User: The target is a helix-turn-helix domain-containing protein from Coriobacteriia: MGEATTTETKSLRSMSELVTVRQVADCLPISRATIYNLIKDGKLKAVRVRGRMLLLNRDEVCAYFGL

The starting binder is a nanobody, numbered sequentially along its chain: QVQLQESGGGLVQAGGSLRLSCAASGGTISSYIMAWFRQAPGKAREFAAGISRSGGTTDYEDSVKGRFTISRDNAKNTMYLQMNSLKPEDTAVYYCAADYDDDDYPPPIEGLYAYWGKGTQVTVSS

The two are predicted to dock like this:
Amino acid sequence: MGEATTTETKSLRSMSELVTVRQVADCLPISRATIYNLIKDGKLKAVRVRGRMLLLNRDEVCAYFGL
Amino acid sequence: QVQLQESGGGLVQAGGSLRLSCAASGGTISSYIMAWFRQAPGKAREFAAGISRSGGTTDYEDSVKGRFTISRDNAKNTMYLQMNSLKPEDTAVYYCAADYDDDDYPPPIEGLYAYWGKGTQVTVSS
Repeated sequence: MGEATTTETKSLRSMSELVTVRQVADCLPISRATIYNLIKDGKLKAVRVRGRMLLLNRDEVCAYFGL
Repeated sequence: QVQLQESGGGLVQAGGSLRLSCAASGGTISSYIMAWFRQAPGKAREFAAGISRSGGTTDYEDSVKGRFTISRDNAKNTMYLQMNSLKPEDTAVYYCAADYDDDDYPPPIEGLYAYWGKGTQVTVSS
């Protein structure tokens, strides 16, 4: 019974091909600030959807973080 | 549609303080994430501070953390930047910026903001 307080962790690999910054931050122990800085620095690619926020490629994010 | 106007800039000695204001007209800021960017002489315009729609989430560039405080008063349709312990390196034109954002996080990326003020000069003398 060692999991009484374990938070359920979603695998980024199980997400759709395109993911939001919030979805990445929910799957990984990194902040939205960190993710946005990686986008700013060109280390992660993101696309802007009409009137919406940035979307990232799930596979690229996984590769960057060694997942 | 929304128009942003900065004020409160000026000349201040190192160690001093200034409070910048960004007043909005032609629309309400209550639905916008907002930010301050600054452009020092000869440099690219850079993120300084950002704030979520309600003010519950903020972000700061490392060099201003602990010295600058961003805030907003949605009832007055105004965002503020309290700048304390000013240094000569803080000399720049300061711009306020706003956009809609579903994530409700103020990105440190100038290309993600649609609405911009014309800027206010802050000069910090040694």

Reply: All structures and binding effects discussed here come from computation rather than measurement.

User: Does the binder replacement P108K favour binding or disfavour it?

Reply: It is predicted to disfavour it strongly. Pro108, in the binder's CDR3 loop, rests against target Tyr36, whereas the lysine variant has no reliable pose. Losing the rigid ring may loosen the loop, and positive charge may sit poorly near target Lys40.

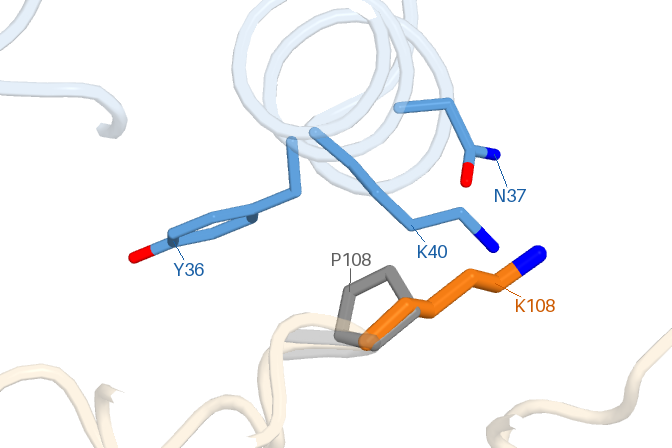
P108K overlaid on the earlier pose near target Tyr36 and Lys40, with the old side chain gray, the new one orange and target residues blue. These views use one predicted model apiece and draw its polar contacts as dashes; the text follows the consensus of the predictions, so the two can differ.

User: Will D59Y+D103E+D104W let the binder engage the target more strongly?

Reply: No, far less strongly in the predictions, with no dependable placement. Binder Asp59 and Asp104 only graze the target, but Asp103 forms salt bridges with target Arg22 and Arg32 and a hydrogen bond to Tyr36. Longer glutamate might disturb that network, though the replacements cannot be separated.

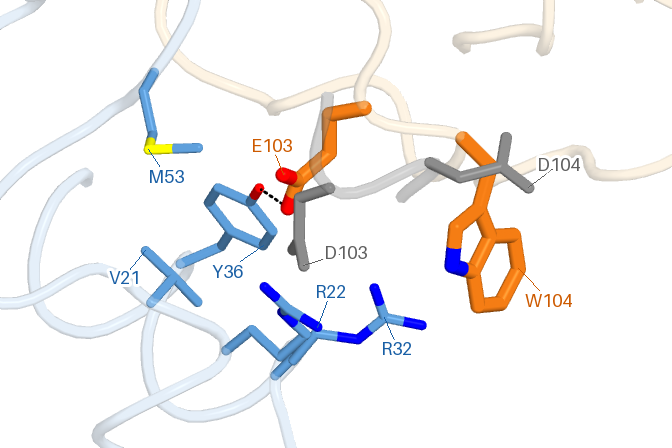
D103E+D104W beside target Arg22, Arg32 and Tyr36.

User: Is I109D+L112T a gain-of-affinity change?

Reply: No, it reduces predicted affinity. Binder Ile109 lies against target Ile39 and Lys40, and binder Leu112 against target Arg48 and Leu54. The variant's pose is uncertain, but making both hydrophobic side chains polar plausibly weakens this packing.

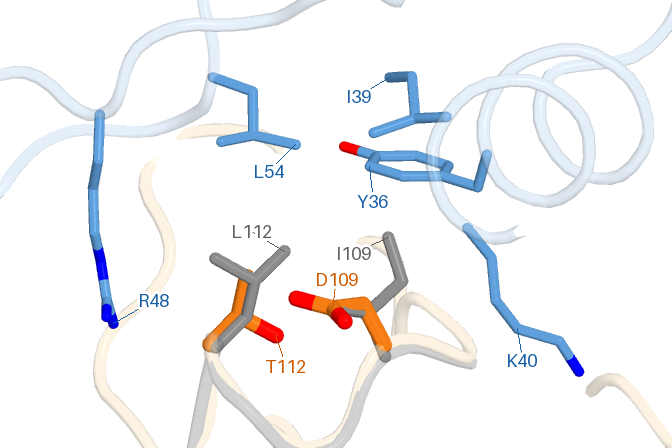
I109D+L112T overlaid on the earlier pose, with target Ile39, Lys40, Arg48 and Leu54.

User: P108F would impair recognition of the target. True?

Reply: True, modelled recognition is impaired. Proline's contact with target Tyr36 gives way to an unresolved arrangement. Since an uncharged replacement also suffers, proline's shape or stiffness probably matters.

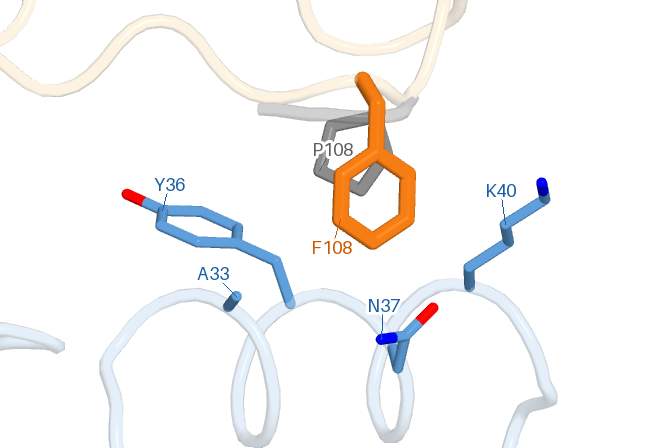
P108F near target Tyr36, Asn37 and Lys40.

User: Does D101T favour binding or disfavour it?

Reply: Neither, it seems from the predictions. Binder Asp101 only brushes target Tyr36, while Thr101 hydrogen-bonds to the backbone of target Arg52. Binder Asp103 meanwhile loses backbone hydrogen bonds to target Arg22 and Arg32, perhaps cancelling the gain. The starting design remains the running best.

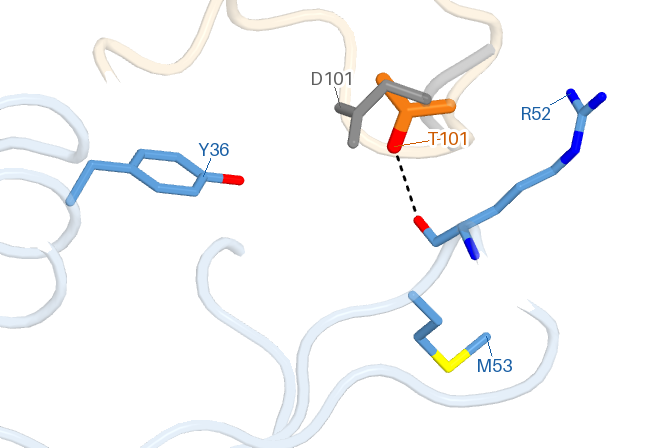
D101T with target Tyr36, Arg52 and Met53.

User: Will Y113A let the binder engage more strongly?

Reply: No, it is expected to engage much less strongly, and no trustworthy pose emerges. Binder Tyr113 hardly reaches target Arg48, so its contacts do not explain the loss. Its ring may instead support CDR3's shape.

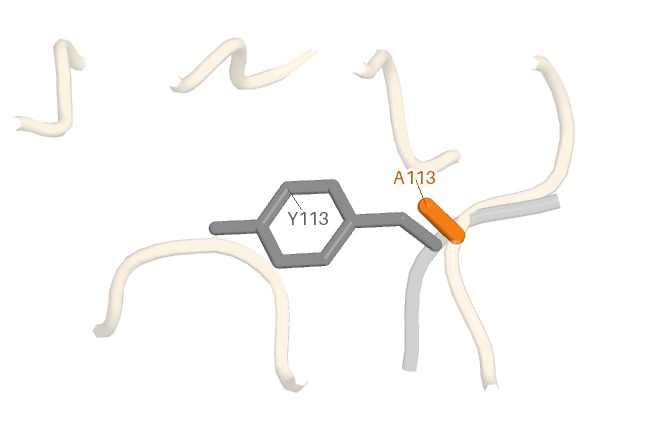
Y113A overlaid on the earlier pose, with no target residue close enough to draw.

User: Is Y105R+L112Q+Y113G a gain-of-affinity combination?

Reply: No, computed affinity falls sharply, and the binding arrangement becomes unclear. Binder Tyr105 normally covers target Arg32, Ala33 and Tyr36, where arginine could meet charge repulsion. The binder also gives up hydrophobic Leu112 and the Tyr113 ring, so the blame may be shared.

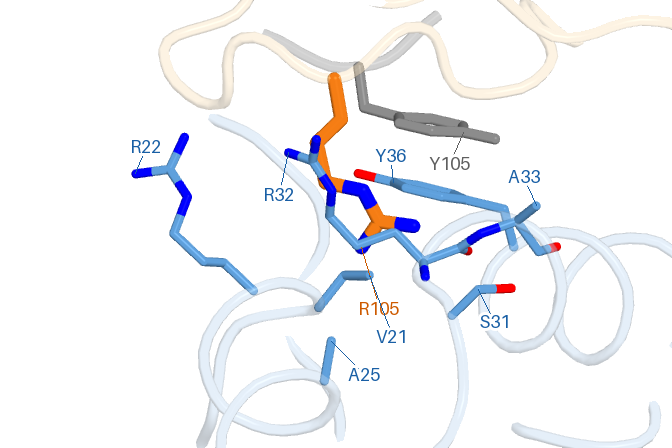
Y105R overlaid on the earlier pose near target Arg32, Ala33 and Tyr36.

User: D101N+L112T would impair recognition. True?

Reply: Not true; predicted recognition stays about steady, and the pair is not kept. Binder Asn101 makes no lasting contact. Thr112 retains leucine's contact with target Leu54 but not with Arg48, which also loses its salt bridge to binder Asp99. This tolerance suggests that I109D was the costlier partner of L112T earlier.

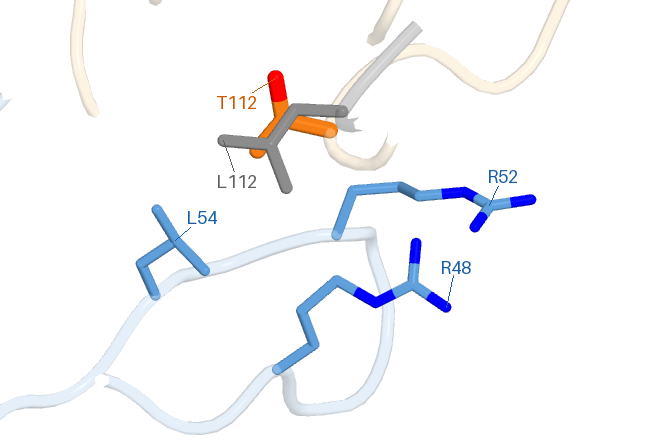
L112T beside target Arg48, Arg52 and Leu54.

User: Does Y105D+P107Y favour binding or disfavour it?

Reply: It disfavours predicted binding. Both original binder residues lean on target Tyr36, and the variant cannot be placed with confidence. Removing a broad ring at 105 or adding bulk at 107 could spoil the fit against that helix.

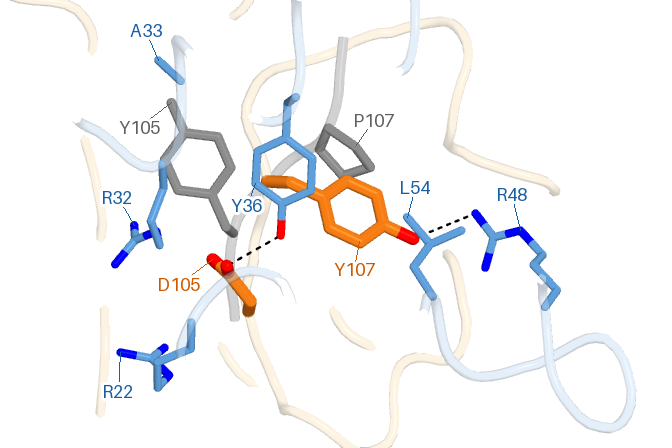
Y105D+P107Y with target Arg32, Ala33 and Tyr36.

User: Will D101Y+P107T let the binder engage more strongly?

Reply: Yes, more strongly in the predictions, making this the running best. Unlike aspartate, binder Tyr101 hydrogen-bonds to target Tyr36 and packs against Tyr36, Arg52 and Met53. Binder Thr107 preserves the Tyr36 contact, and Pro108 gains one with target Lys40. The broader packing may outweigh losses such as binder Asp99's salt bridge, though neither replacement is tested alone.

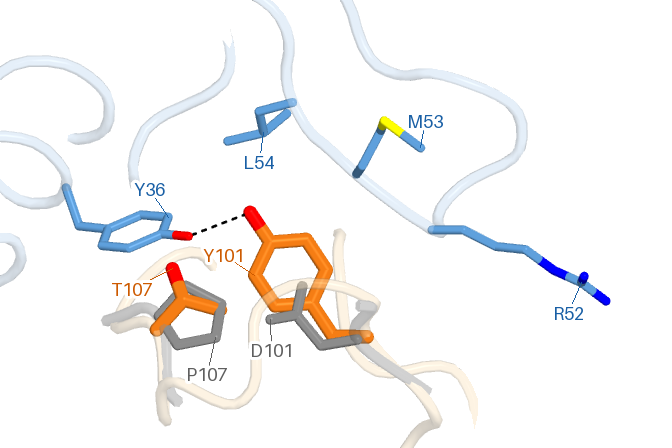
D101Y+P107T beside target Tyr36, Arg52 and Met53.

User: On that background, is D102Y+A114D a gain-of-affinity change?

Reply: No, modelled affinity drops, so the pair is discarded. Binder Tyr102 reaches target Thr20, Val21 and Met53, and binder Asp114 forms new salt bridges with target Arg48 and Arg52. However, position 102 loses its backbone-to-backbone hydrogen bond with Arg52. The loop may shift unfavourably, but the contacts give no clear explanation.

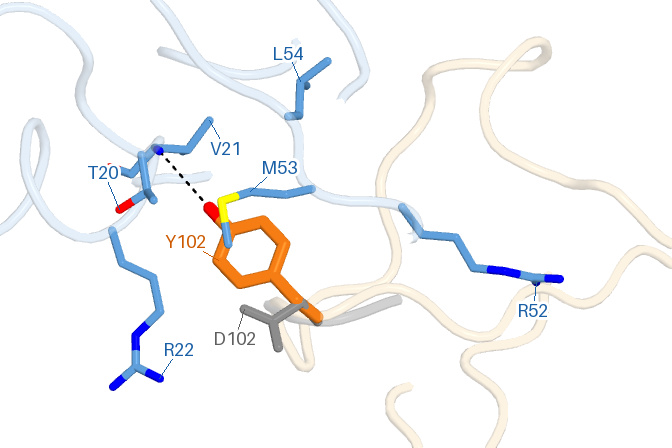
D102Y with target Thr20, Val21, Arg52 and Met53.

User: Y100D+Y101L+A114D would impair recognition. True?

Reply: Not true; recognition is predicted to improve, and all three enter the running best. Binder Tyr100 merely skims target Gly51, whereas Asp100 forms salt bridges with target Arg48 and Arg52, plus a backbone hydrogen bond to Arg52. Binder Leu101 keeps only the packing against target Tyr36, and Asp114 just reaches Arg48. Matching the arginines with an acid plausibly helps, although this round does not isolate it.

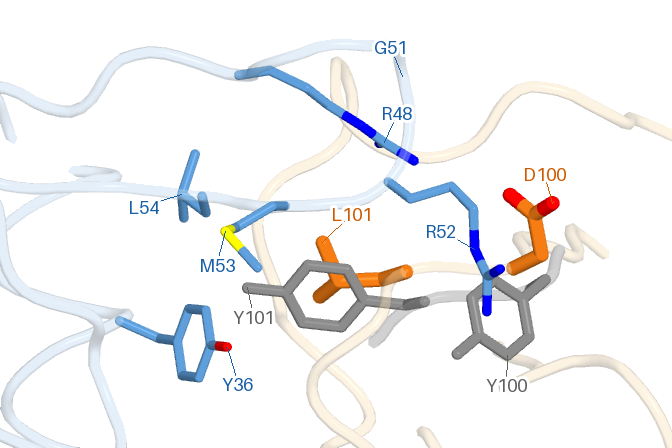
Y100D+Y101L near target Tyr36, Arg48 and Arg52.

User: Does L101I+Y105M favour binding or disfavour it?

Reply: It heavily disfavours computed binding. Binder Leu101 and Tyr105 both touch target Tyr36, and their replacements yield no convincing pose. Isoleucine branches closer to the backbone and methionine lacks a flat ring, so either could upset the fit.

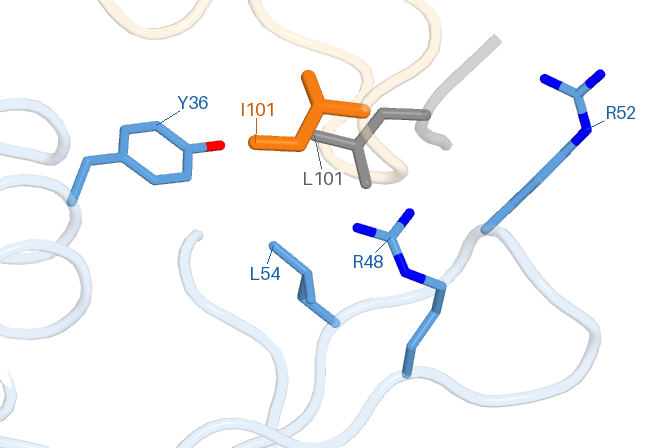
L101I with target Tyr36, Arg48, Arg52 and Leu54.

User: Will T28S+D99N+L101D let the binder engage more strongly?

Reply: No, predicted engagement is far weaker. Binder position 28 has no steady contact either way. Asp101 trades leucine's packing on target Tyr36 for a salt bridge with target Arg48, while binder Asn99 only hydrogen-bonds to that arginine. Binder Asp100 loses its bridge to Arg48 and its backbone bond to target Arg52, suggesting that a more useful arrangement is displaced.

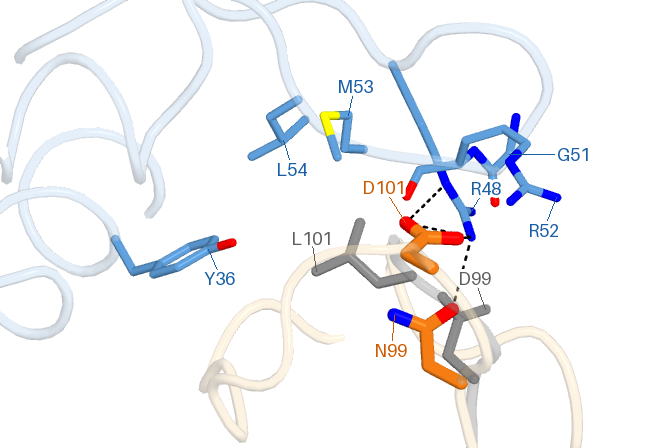
D99N+L101D beside target Tyr36, Arg48 and Arg52.

User: Is P108A a gain-of-affinity replacement?

Reply: No, it greatly reduces expected affinity. Binder Pro108 sits against target Lys40, which alanine scarcely reaches. With small, aromatic and charged replacements all faring worse, proline probably supplies both packing and a useful backbone constraint.

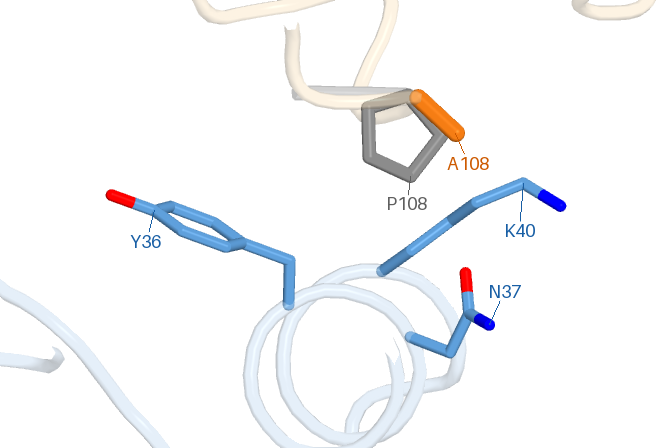
P108A near target Tyr36, Asn37 and Lys40.

User: D99N alone would impair recognition. True?

Reply: Not true; modelled recognition improves, giving a new running best. Binder Asn99 gives up the salt bridge with target Arg48, while binder Leu101 moves from target Tyr36 onto Arg48 and Arg52. With Asp100 and Asp114 in the loop, another acid may be surplus. The earlier loss with T28S+D99N+L101D therefore more likely reflects L101D.

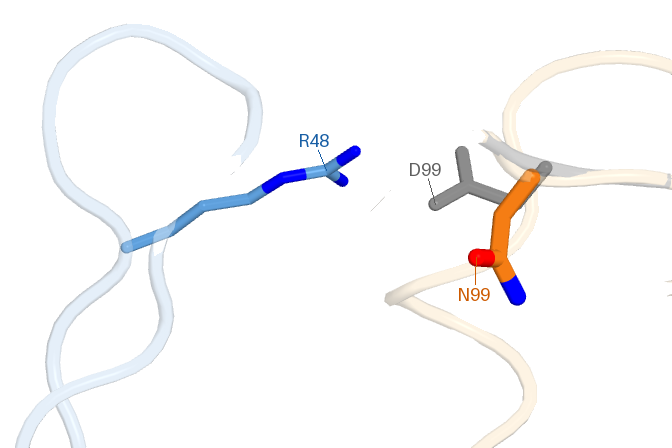
D99N beside target Arg48.

User: Does I29F+D102Y favour binding or disfavour it?

Reply: It favours predicted binding, and both are kept. Binder position 29, in CDR1, makes no stable contact before or after. Tyr102 adds packing against target Met53 and, unlike in its earlier round, preserves the backbone hydrogen bond with target Arg52. That may explain the difference, though Phe29 could contribute indirectly.

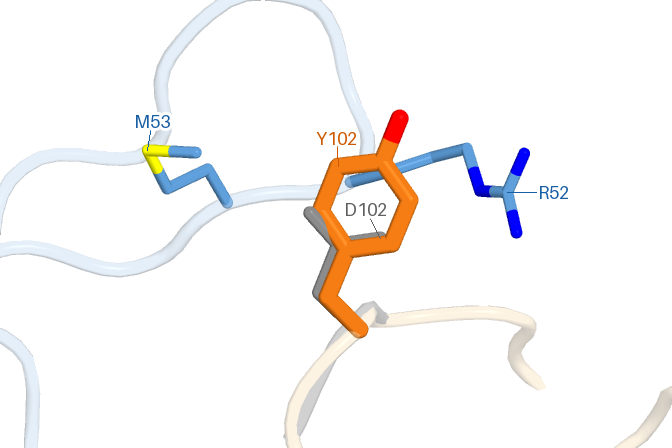
D102Y with target Arg52 and Met53.

User: Which design is best overall?

Reply: The one carrying I29F+D99N+Y100D+D101L+D102Y+P107T+A114D, which has a confidently modelled interface and far better predicted binding than the start: QVQLQESGGGLVQAGGSLRLSCAASGGTFSSYIMAWFRQAPGKAREFAAGISRSGGTTDYEDSVKGRFTISRDNAKNTMYLQMNSLKPEDTAVYYCAANDLYDDYPTPIEGLYDYWGKGTQVTVSS

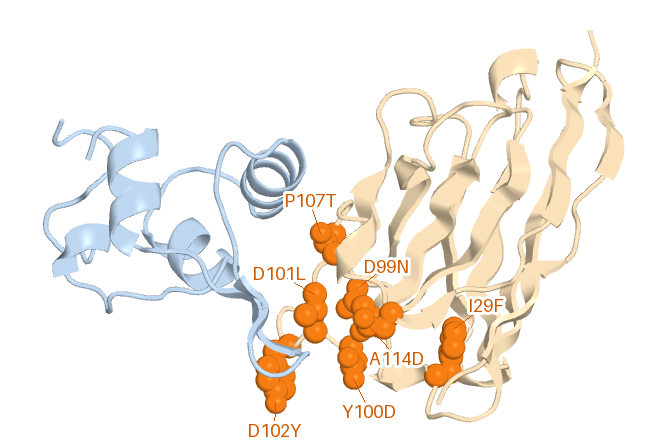
The final complex, with the target pale blue, the binder pale orange and side chains that differ from the start as orange spheres.

User: What does this target want from a binder?

Reply: The predictions favour a CDR3 that combines close packing with well-placed acids. On the target's helices, binder Asp103 pairs with Arg32, while the binder's aromatic Tyr105, compact Thr107 and rigid Pro108 gather around target Tyr36. Hydrophobic Ile109 covers target Ile39 and Lys40.

On the target's strands, binder Asp100 and Asp114 pair with Arg52 and Arg48 respectively. Binder Leu101 packs along both arginines, and Tyr102 covers target Met53 while holding its backbone bond to Arg52. Binder Leu112 meets target Leu54, though threonine appears tolerable there.

The predictions argue against replacing binder Pro108 or stripping the ring from Tyr113. Combinations that alter Asp103, Tyr105 or Ile109 also fare poorly. Extra negative charge is no guarantee, even on this arginine-rich surface: once binder position 100 is acidic, neutral side chains are favoured at 99 and probably at 101.